# Shaping a minibinder against an HK97 gp10 family phage protein

The target is an HK97 gp10 family phage protein from Brucellaceae, or possibly one domain of it: MRSGWLSSTSRADRYRKAYLSRSQQQRHSFSAQTTNRRLQMAKGWYVSNEFKRRLSRLPQKVQKETNKAIEQNADEWVKWSRKLAPVDPEDGIHLRPSIRHYETETGGQVVRAGGEATTRPVKNGQNATFDYATAVEFGTVKMPAQPFFWTAYRLFRDKFGRRRSRAMNKAIKDFNDGK

Our starting binder has 70 residues: MEPDLEDPKIQKAIDKYARDYAAASSKKEKAKLVAKFKKKMKAIAKEKGYPYSDEYVDILAELVETAMED

This is the structural model for those sequences.
Amino acid sequence: MRSGWLSSTSRADRYRKAYLSRSQQQRHSFSAQTTNRRLQMAKGWYVSNEFKRRLSRLPQKVQKETNKAIEQNADEWVKWSRKLAPVDPEDGIHLRPSIRHYETETGGQVVRAGGEATTRPVKNGQNATFDYATAVEFGTVKMPAQPFFWTAYRLFRDKFGRRRSRAMNKAIKDFNDGK
Amino acid sequence: MEPDLEDPKIQKAIDKYARDYAAASSKKEKAKLVAKFKKKMKAIAKEKGYPYSDEYVDILAELVETAMED
């Protein structure tokens, strides 16, 4: 009953259950903002719907010039995110190419990182998968974050706003002046 | 809504460097700020157990410089 005692297995089982319960509670209470940023990075960031609606009511020429500035912002964001991103790991994961932007049907931009190209099965061949881009940006239990995508955005945000506003204001003025 | 997921100490160090860099008027003063920023980032990495790379921090410093232009 002493050394082969099943209570040592029972203690390990209680420990695992307590750990999982605590992780689930923390995940439920903390993860909403983090989940939104993970989804935004993976599915794509785009200018706010409010801005898109306001822009769509302006003359086509103003929309075109404003969208050029938005594309310049997307280019700069992708360029610097790629520079901050770590080199690709073994296994042919291509993190830097997964950081990209492209034009939408409305002439705006989508900016994103990660996705299927950076997603791999978890160790041991389980059904679970992880996205290496997400693990790098947000960190894991075992690794601190090495952010590249949202750090670049945060630092460039004011410059991006100024560039967009200057371009739109100039385009409105040019339209009003018959240019 | 803009989420913020970086370590607050790292964010504060970056933000202080950005403010100080934007206020600096000479190349010599800016070079001192870059050196101070790198030292601070290395200390935070040691304290928190983060991987540290001079190359990463150099790129980050260039990014801040570029972001403060215009």

The site centres on the target's hydrophobic Trp80, Leu84, Leu155 and Phe156, bordered by positively charged Arg154, Lys159 and Arg162 and a loop carrying Pro147. The binder lays helix 3 across this patch, while helix 1 and both terminal loops reach its edges.

Every structure and outcome here is computed rather than measured. Each round mutates the best binder so far, the incumbent.

## Round 1: Leu63Gly

Is Leu63Gly worse at binding than the starting design? No, it is predicted to be better, and becomes the incumbent.

On helix 3, leucine rests against the target's Trp80, Leu84, Ala152, Leu155 and Phe156, a patch that glycine only grazes. The binder shifts, bringing its Leu60 onto target Leu155. Removing bulk may let the helix settle more comfortably.

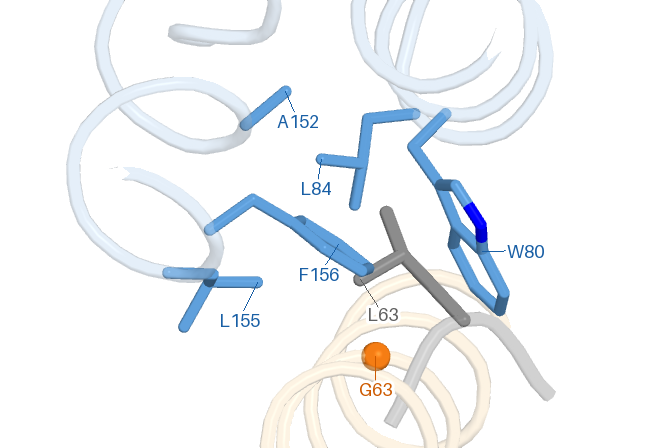
Leu63Gly is shown with the old residue gray, the new orange, and target Trp80, Leu84, Ala152, Leu155 and Phe156 blue. The close-ups each come from a single predicted structure, whose polar contacts are dashed; a bond that most other predictions lack is treated as absent in the text.

## Round 2: Glu6Gly

What does Glu6Gly do to affinity? Predicted affinity decreases, so glutamate stays.

This N-terminal loop position trades a faint contact with target Arg37 for another with Pro147 as the binder moves. Such slight contacts do not explain the loss.

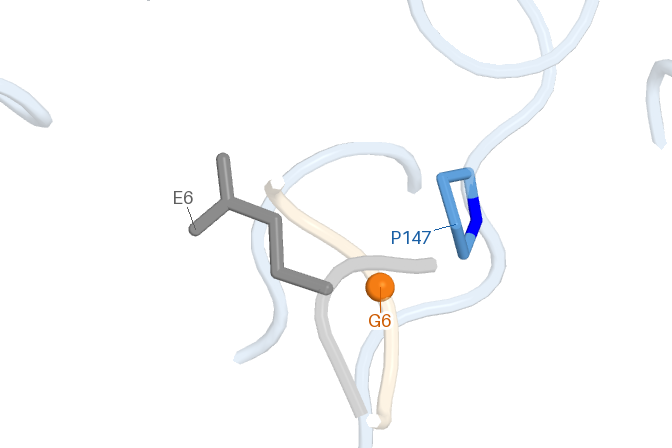
Glu6Gly appears beside target Pro147, with the old binder laid onto the new pose.

## Round 3: Tyr56Glu/Leu60Arg/Val64Ile

Would binding remain the same with Tyr56Glu/Leu60Arg/Val64Ile? No, it is predicted to fall sharply, and the incumbent stands.

In the incumbent's helix 3, Tyr56 and Leu60 cover target Leu84 and Leu155, while Val64 skims the latter. The variant cannot be placed reliably. Charges probably suit this greasy surface poorly, though no mutation is tested alone.

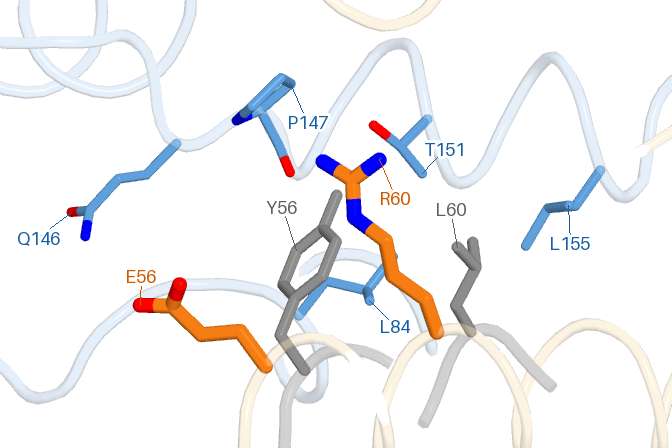
Tyr56Glu and Leu60Arg are laid onto the earlier pose, near target Leu84, Pro147 and Leu155.

## Round 4: Asp4Asn/Gly63Ala/Val64Ile

Is Asp4Asn/Gly63Ala/Val64Ile a gain, a loss or neutral? It is a predicted gain, and all three mutations carry forward.

Ala63 packs against target Trp80, which glycine hardly reaches. Asn4 brushes target Ala145 and Pro147, where aspartate has no steady contact, and Ile64, like valine, skims target Leu155. The binder shifts, and its Glu2 engages target Pro86 and Gln146. Alanine's small size and preference for helices may help, but we cannot apportion the credit.

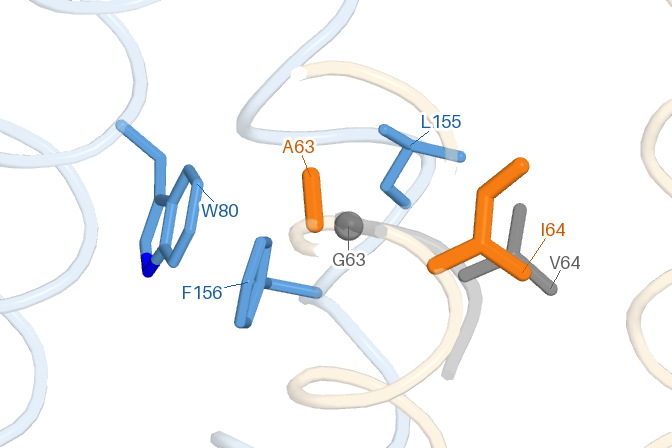
Gly63Ala and Val64Ile appear with target Trp80, Leu155 and Phe156.

## Round 5: Ala67Val

Does Ala67Val bind less well than the incumbent? Yes, modelled binding is weaker, so alanine stays.

Near the end of helix 3, alanine nestles against target Leu155 and Phe156, whereas valine keeps only Phe156. The binder's Glu2 and Glu6 also lose contacts, suggesting that the branched side chain nudges the whole binder aside.

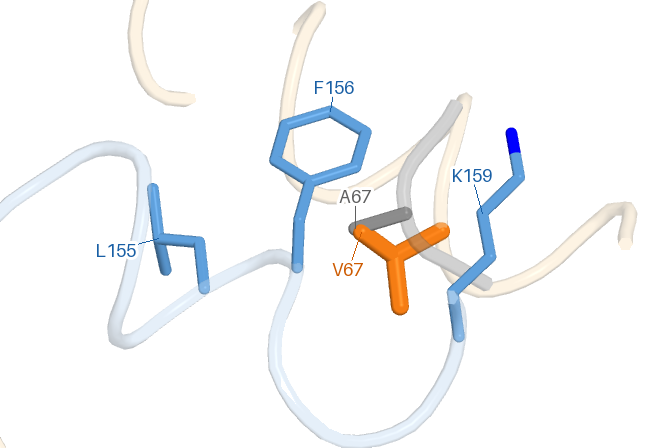
Ala67Val appears with target Leu155, Phe156 and Lys159.

## Round 6: Ala63Ile/Ala67Phe/Glu69Lys

How does Ala63Ile/Ala67Phe/Glu69Lys affect affinity? Computed affinity drops steeply, and the set is discarded.

Both alanines facing the hydrophobic patch grow, and Glu69, which pairs with target Lys159, reverses its charge. No dependable pose emerges, so crowding and repulsion are only plausible explanations.

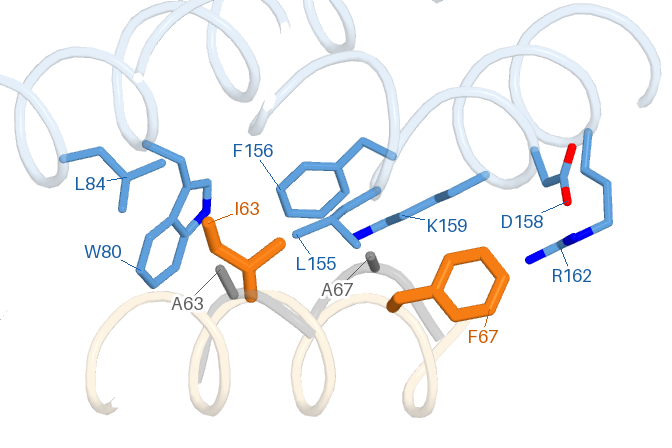
Ala63Ile and Ala67Phe appear with target residues including Trp80, Leu155 and Phe156.

## Round 7: Leu60Phe

If Leu60Phe were the only difference, would binding hold steady? No, it is expected to decrease, so leucine remains.

On helix 3, leucine lightly touches target Leu84 and Leu155. Phenylalanine presses on both and on Thr151, but the binder moves and its Glu2 and Glu6 lose contacts with the target's loops. The extra packing seems to cost more elsewhere than it earns.

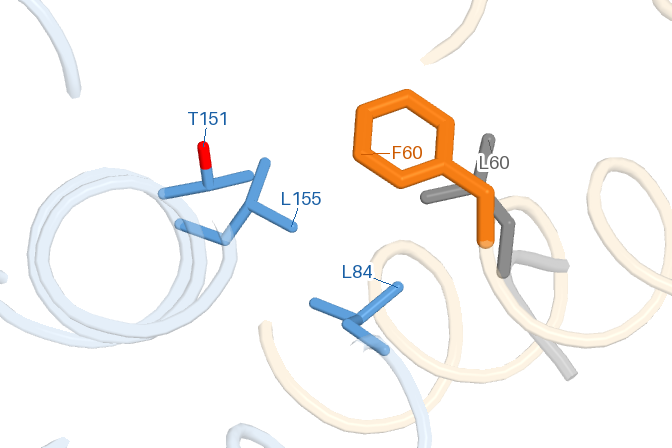
Leu60Phe appears with target Leu84, Thr151 and Leu155.

## Round 8: Ala63Asn

Should we call Ala63Asn a gain, a loss or neutral? It is a large predicted loss, and alanine stays.

Alanine sits against target Trp80; with asparagine, no trustworthy complex is found. A larger, polar side chain probably lacks both room and hydrogen-bond partners here.

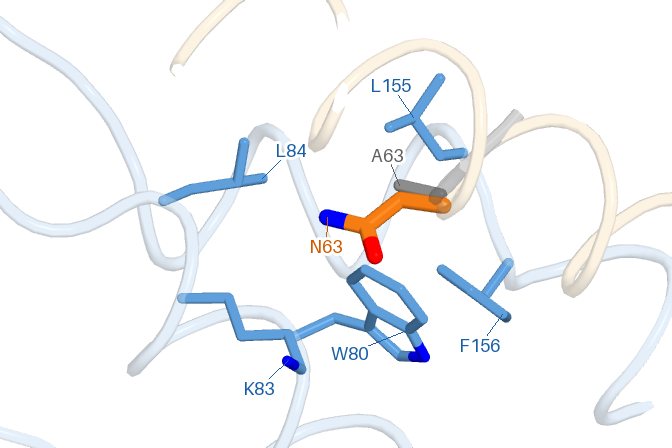
Ala63Asn is laid onto the earlier pose, near target Trp80, Leu84, Leu155 and Phe156.

## Round 9: Glu2Asp/Ile59Pro/Ala63Met

Is Glu2Asp/Ile59Pro/Ala63Met a poorer binder than the incumbent? Yes, it is predicted to be far poorer, and is dropped.

Met63 reaches more of the hydrophobic patch than alanine does. However, Asp2 loses glutamate's hold on target Pro86 and Gln146, and Pro59 only grazes target Lys83, where isoleucine packs. Proline may also distort helix 3, but any of the three could contribute.

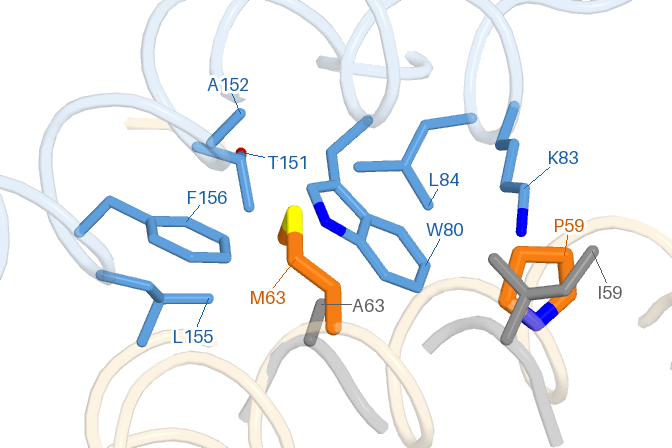
Ala63Met and Ile59Pro appear with target residues including Trp80, Lys83, Leu84 and Phe156.

## Round 10: Thr66Ala

What happens to affinity with Thr66Ala? It decreases in the prediction, so threonine is kept.

At this helix 3 position, both residues contact target Trp80 and Phe156 and hydrogen-bond through their backbone to Lys159. Local contacts therefore explain little, though the binder shifts and its Glu2 and Glu6 lose contacts.

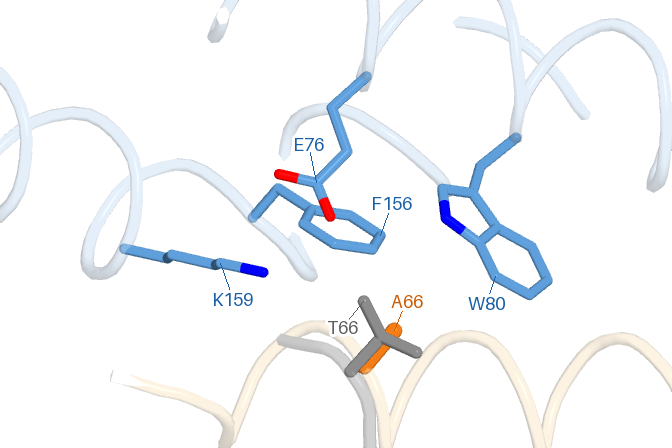
Thr66Ala appears with target Glu76, Trp80, Phe156 and Lys159.

## Round 11: Glu6Asp

Would Glu6Asp alone leave binding unchanged? Yes, predicted binding is about the same, and the incumbent stands.

Glu6 now lies against target Pro147, hydrogen-bonds to Thr151 and forms a salt bridge with Arg154. The shorter aspartate gives up only the hydrogen bond, which appears dispensable.

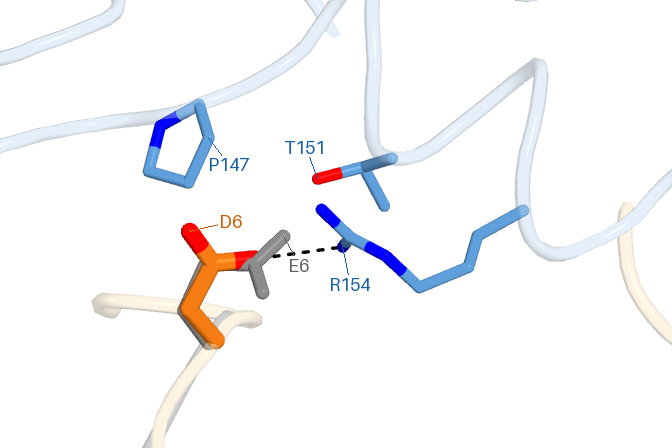
Glu6Asp appears with target Pro147, Thr151 and Arg154.

## Round 12: Leu60Ile

Does Leu60Ile count as a gain, a loss or neutral? It is a computed loss, so leucine stays.

Isoleucine keeps the light touch on target Leu84 but not on Leu155, and the binder's Glu2 contacts and Glu6 salt bridge disappear. Branching nearer the backbone may alter how the helix sits.

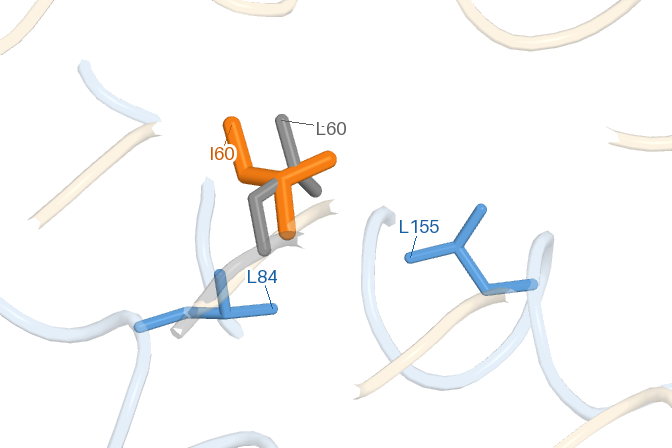
Leu60Ile appears with target Leu84 and Leu155.

## Round 13: Glu69Arg

Is Glu69Arg worse at binding than the incumbent? Yes, it is modelled as worse, and is set aside.

In the C-terminal loop, glutamate forms a salt bridge with target Lys159 and a backbone hydrogen bond to Arg162. Arginine manages only a backbone hydrogen bond to Lys159. This positive edge of the target probably repels it.

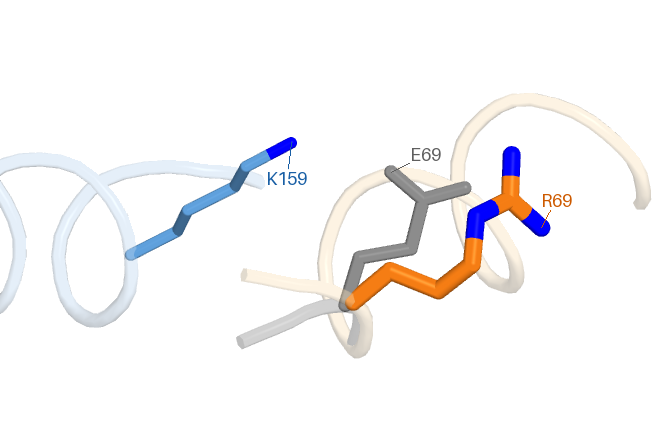
Glu69Arg appears beside target Lys159.

## Round 14: Glu69Lys

How does affinity respond to Glu69Lys? Predicted affinity falls, so glutamate remains.

Lysine loses both the salt bridge and the hydrogen bond, scarcely reaching target Lys159 and Arg162. Two different positive residues now point to charge as the likely problem.

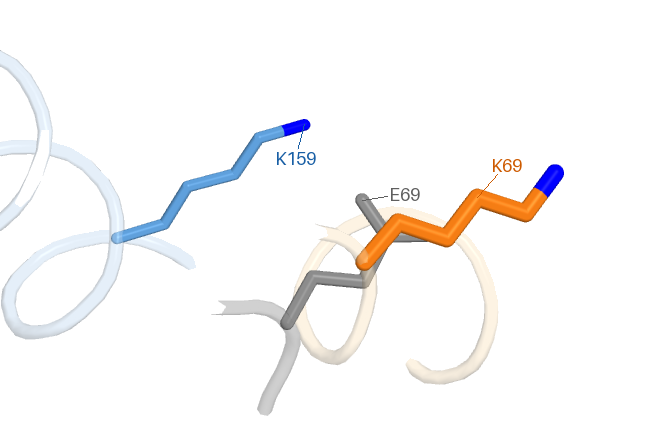
Glu69Lys appears beside target Lys159.

## Round 15: Asn4Asp/Gln11Phe/Ala63Leu

Would binding stay the same with Asn4Asp/Gln11Phe/Ala63Leu? No, it is expected to weaken, and none is kept.

Asp4 loses asparagine's faint loop contacts, while Phe11 on helix 1, like glutamine, just brushes target Arg154. Leu63 regains its broad hydrophobic contacts, but the binder shifts and its Glu2 disengages. Bulk at 63 is again suspect, though not isolated here.

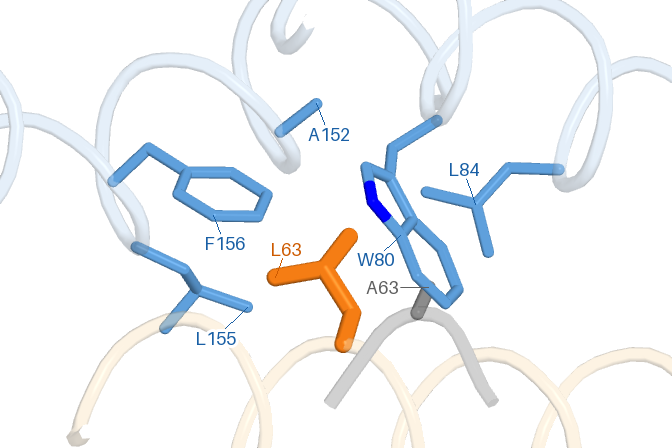
Ala63Leu appears with target Trp80, Leu84, Ala152, Leu155 and Phe156.

## Round 16: Glu6Gly

On this incumbent, is Glu6Gly a gain, a loss or neutral? It is a predicted gain, and is adopted.

Glycine exchanges glutamate's contacts with target Pro147, Thr151 and Arg154 for a backbone-to-backbone hydrogen bond with Ala145. The binder's Leu5, Gln11 and Asp15 take over those three partners respectively, although its Glu69 loses its salt bridge. Glycine's flexibility may permit this rearrangement. Since the same mutation loses in round 2, its benefit apparently depends on the round 4 changes.

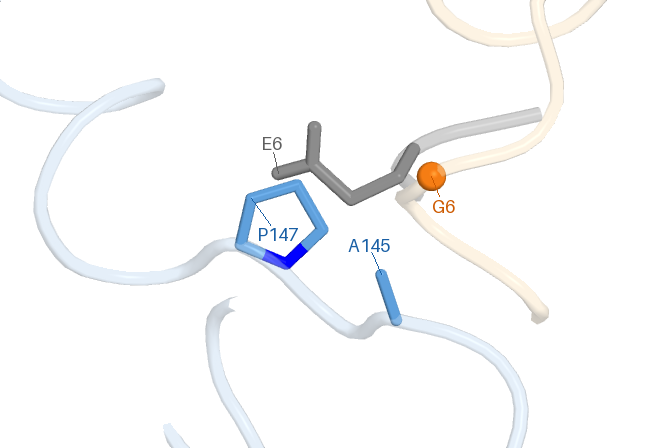
Glu6Gly appears with target Ala145 and Pro147, with the old binder laid onto the new pose.

## What does this target want?

The best design, from round 16, carries Asp4Asn/Glu6Gly/Leu63Ala/Val64Ile. Its interface is confidently modelled, and it is predicted to bind far better than the start.

Its sequence is: MEPNLGDPKIQKAIDKYARDYAAASSKKEKAKLVAKFKKKMKAIAKEKGYPYSDEYVDILAEAIETAMED

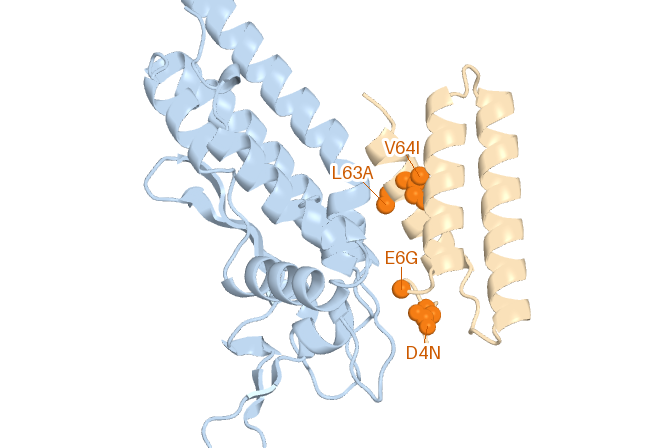
The final complex shows the target pale blue and the binder pale orange, with side chains that differ from the start as orange spheres.

The predictions favor a helix lying close against target Trp80, Leu84, Leu155 and Phe156. On the binder, that means alanine or glycine at 63 and alanine at 67, surrounded by Tyr56, Ile59, Leu60, Ile64 and Thr66. Leucine at 60 fares better than phenylalanine or isoleucine, and threonine at 66 better than alanine.

At the edges, the favored design pairs its acidic Asp15 with target Arg154, and its Asp70 with target Arg162 and Arg166, though neither position is varied. Its N-terminal loop follows target residues 144 to 147, with glycine at 6 helping only in the later background.

The predictions disfavor larger residues at binder positions 63 and 67 and positive charge at 69. Less certainly, they warn against charges at 56 and 60 and proline within helix 3. Throughout, they favor the fit of the whole binder over extra contacts from one side chain.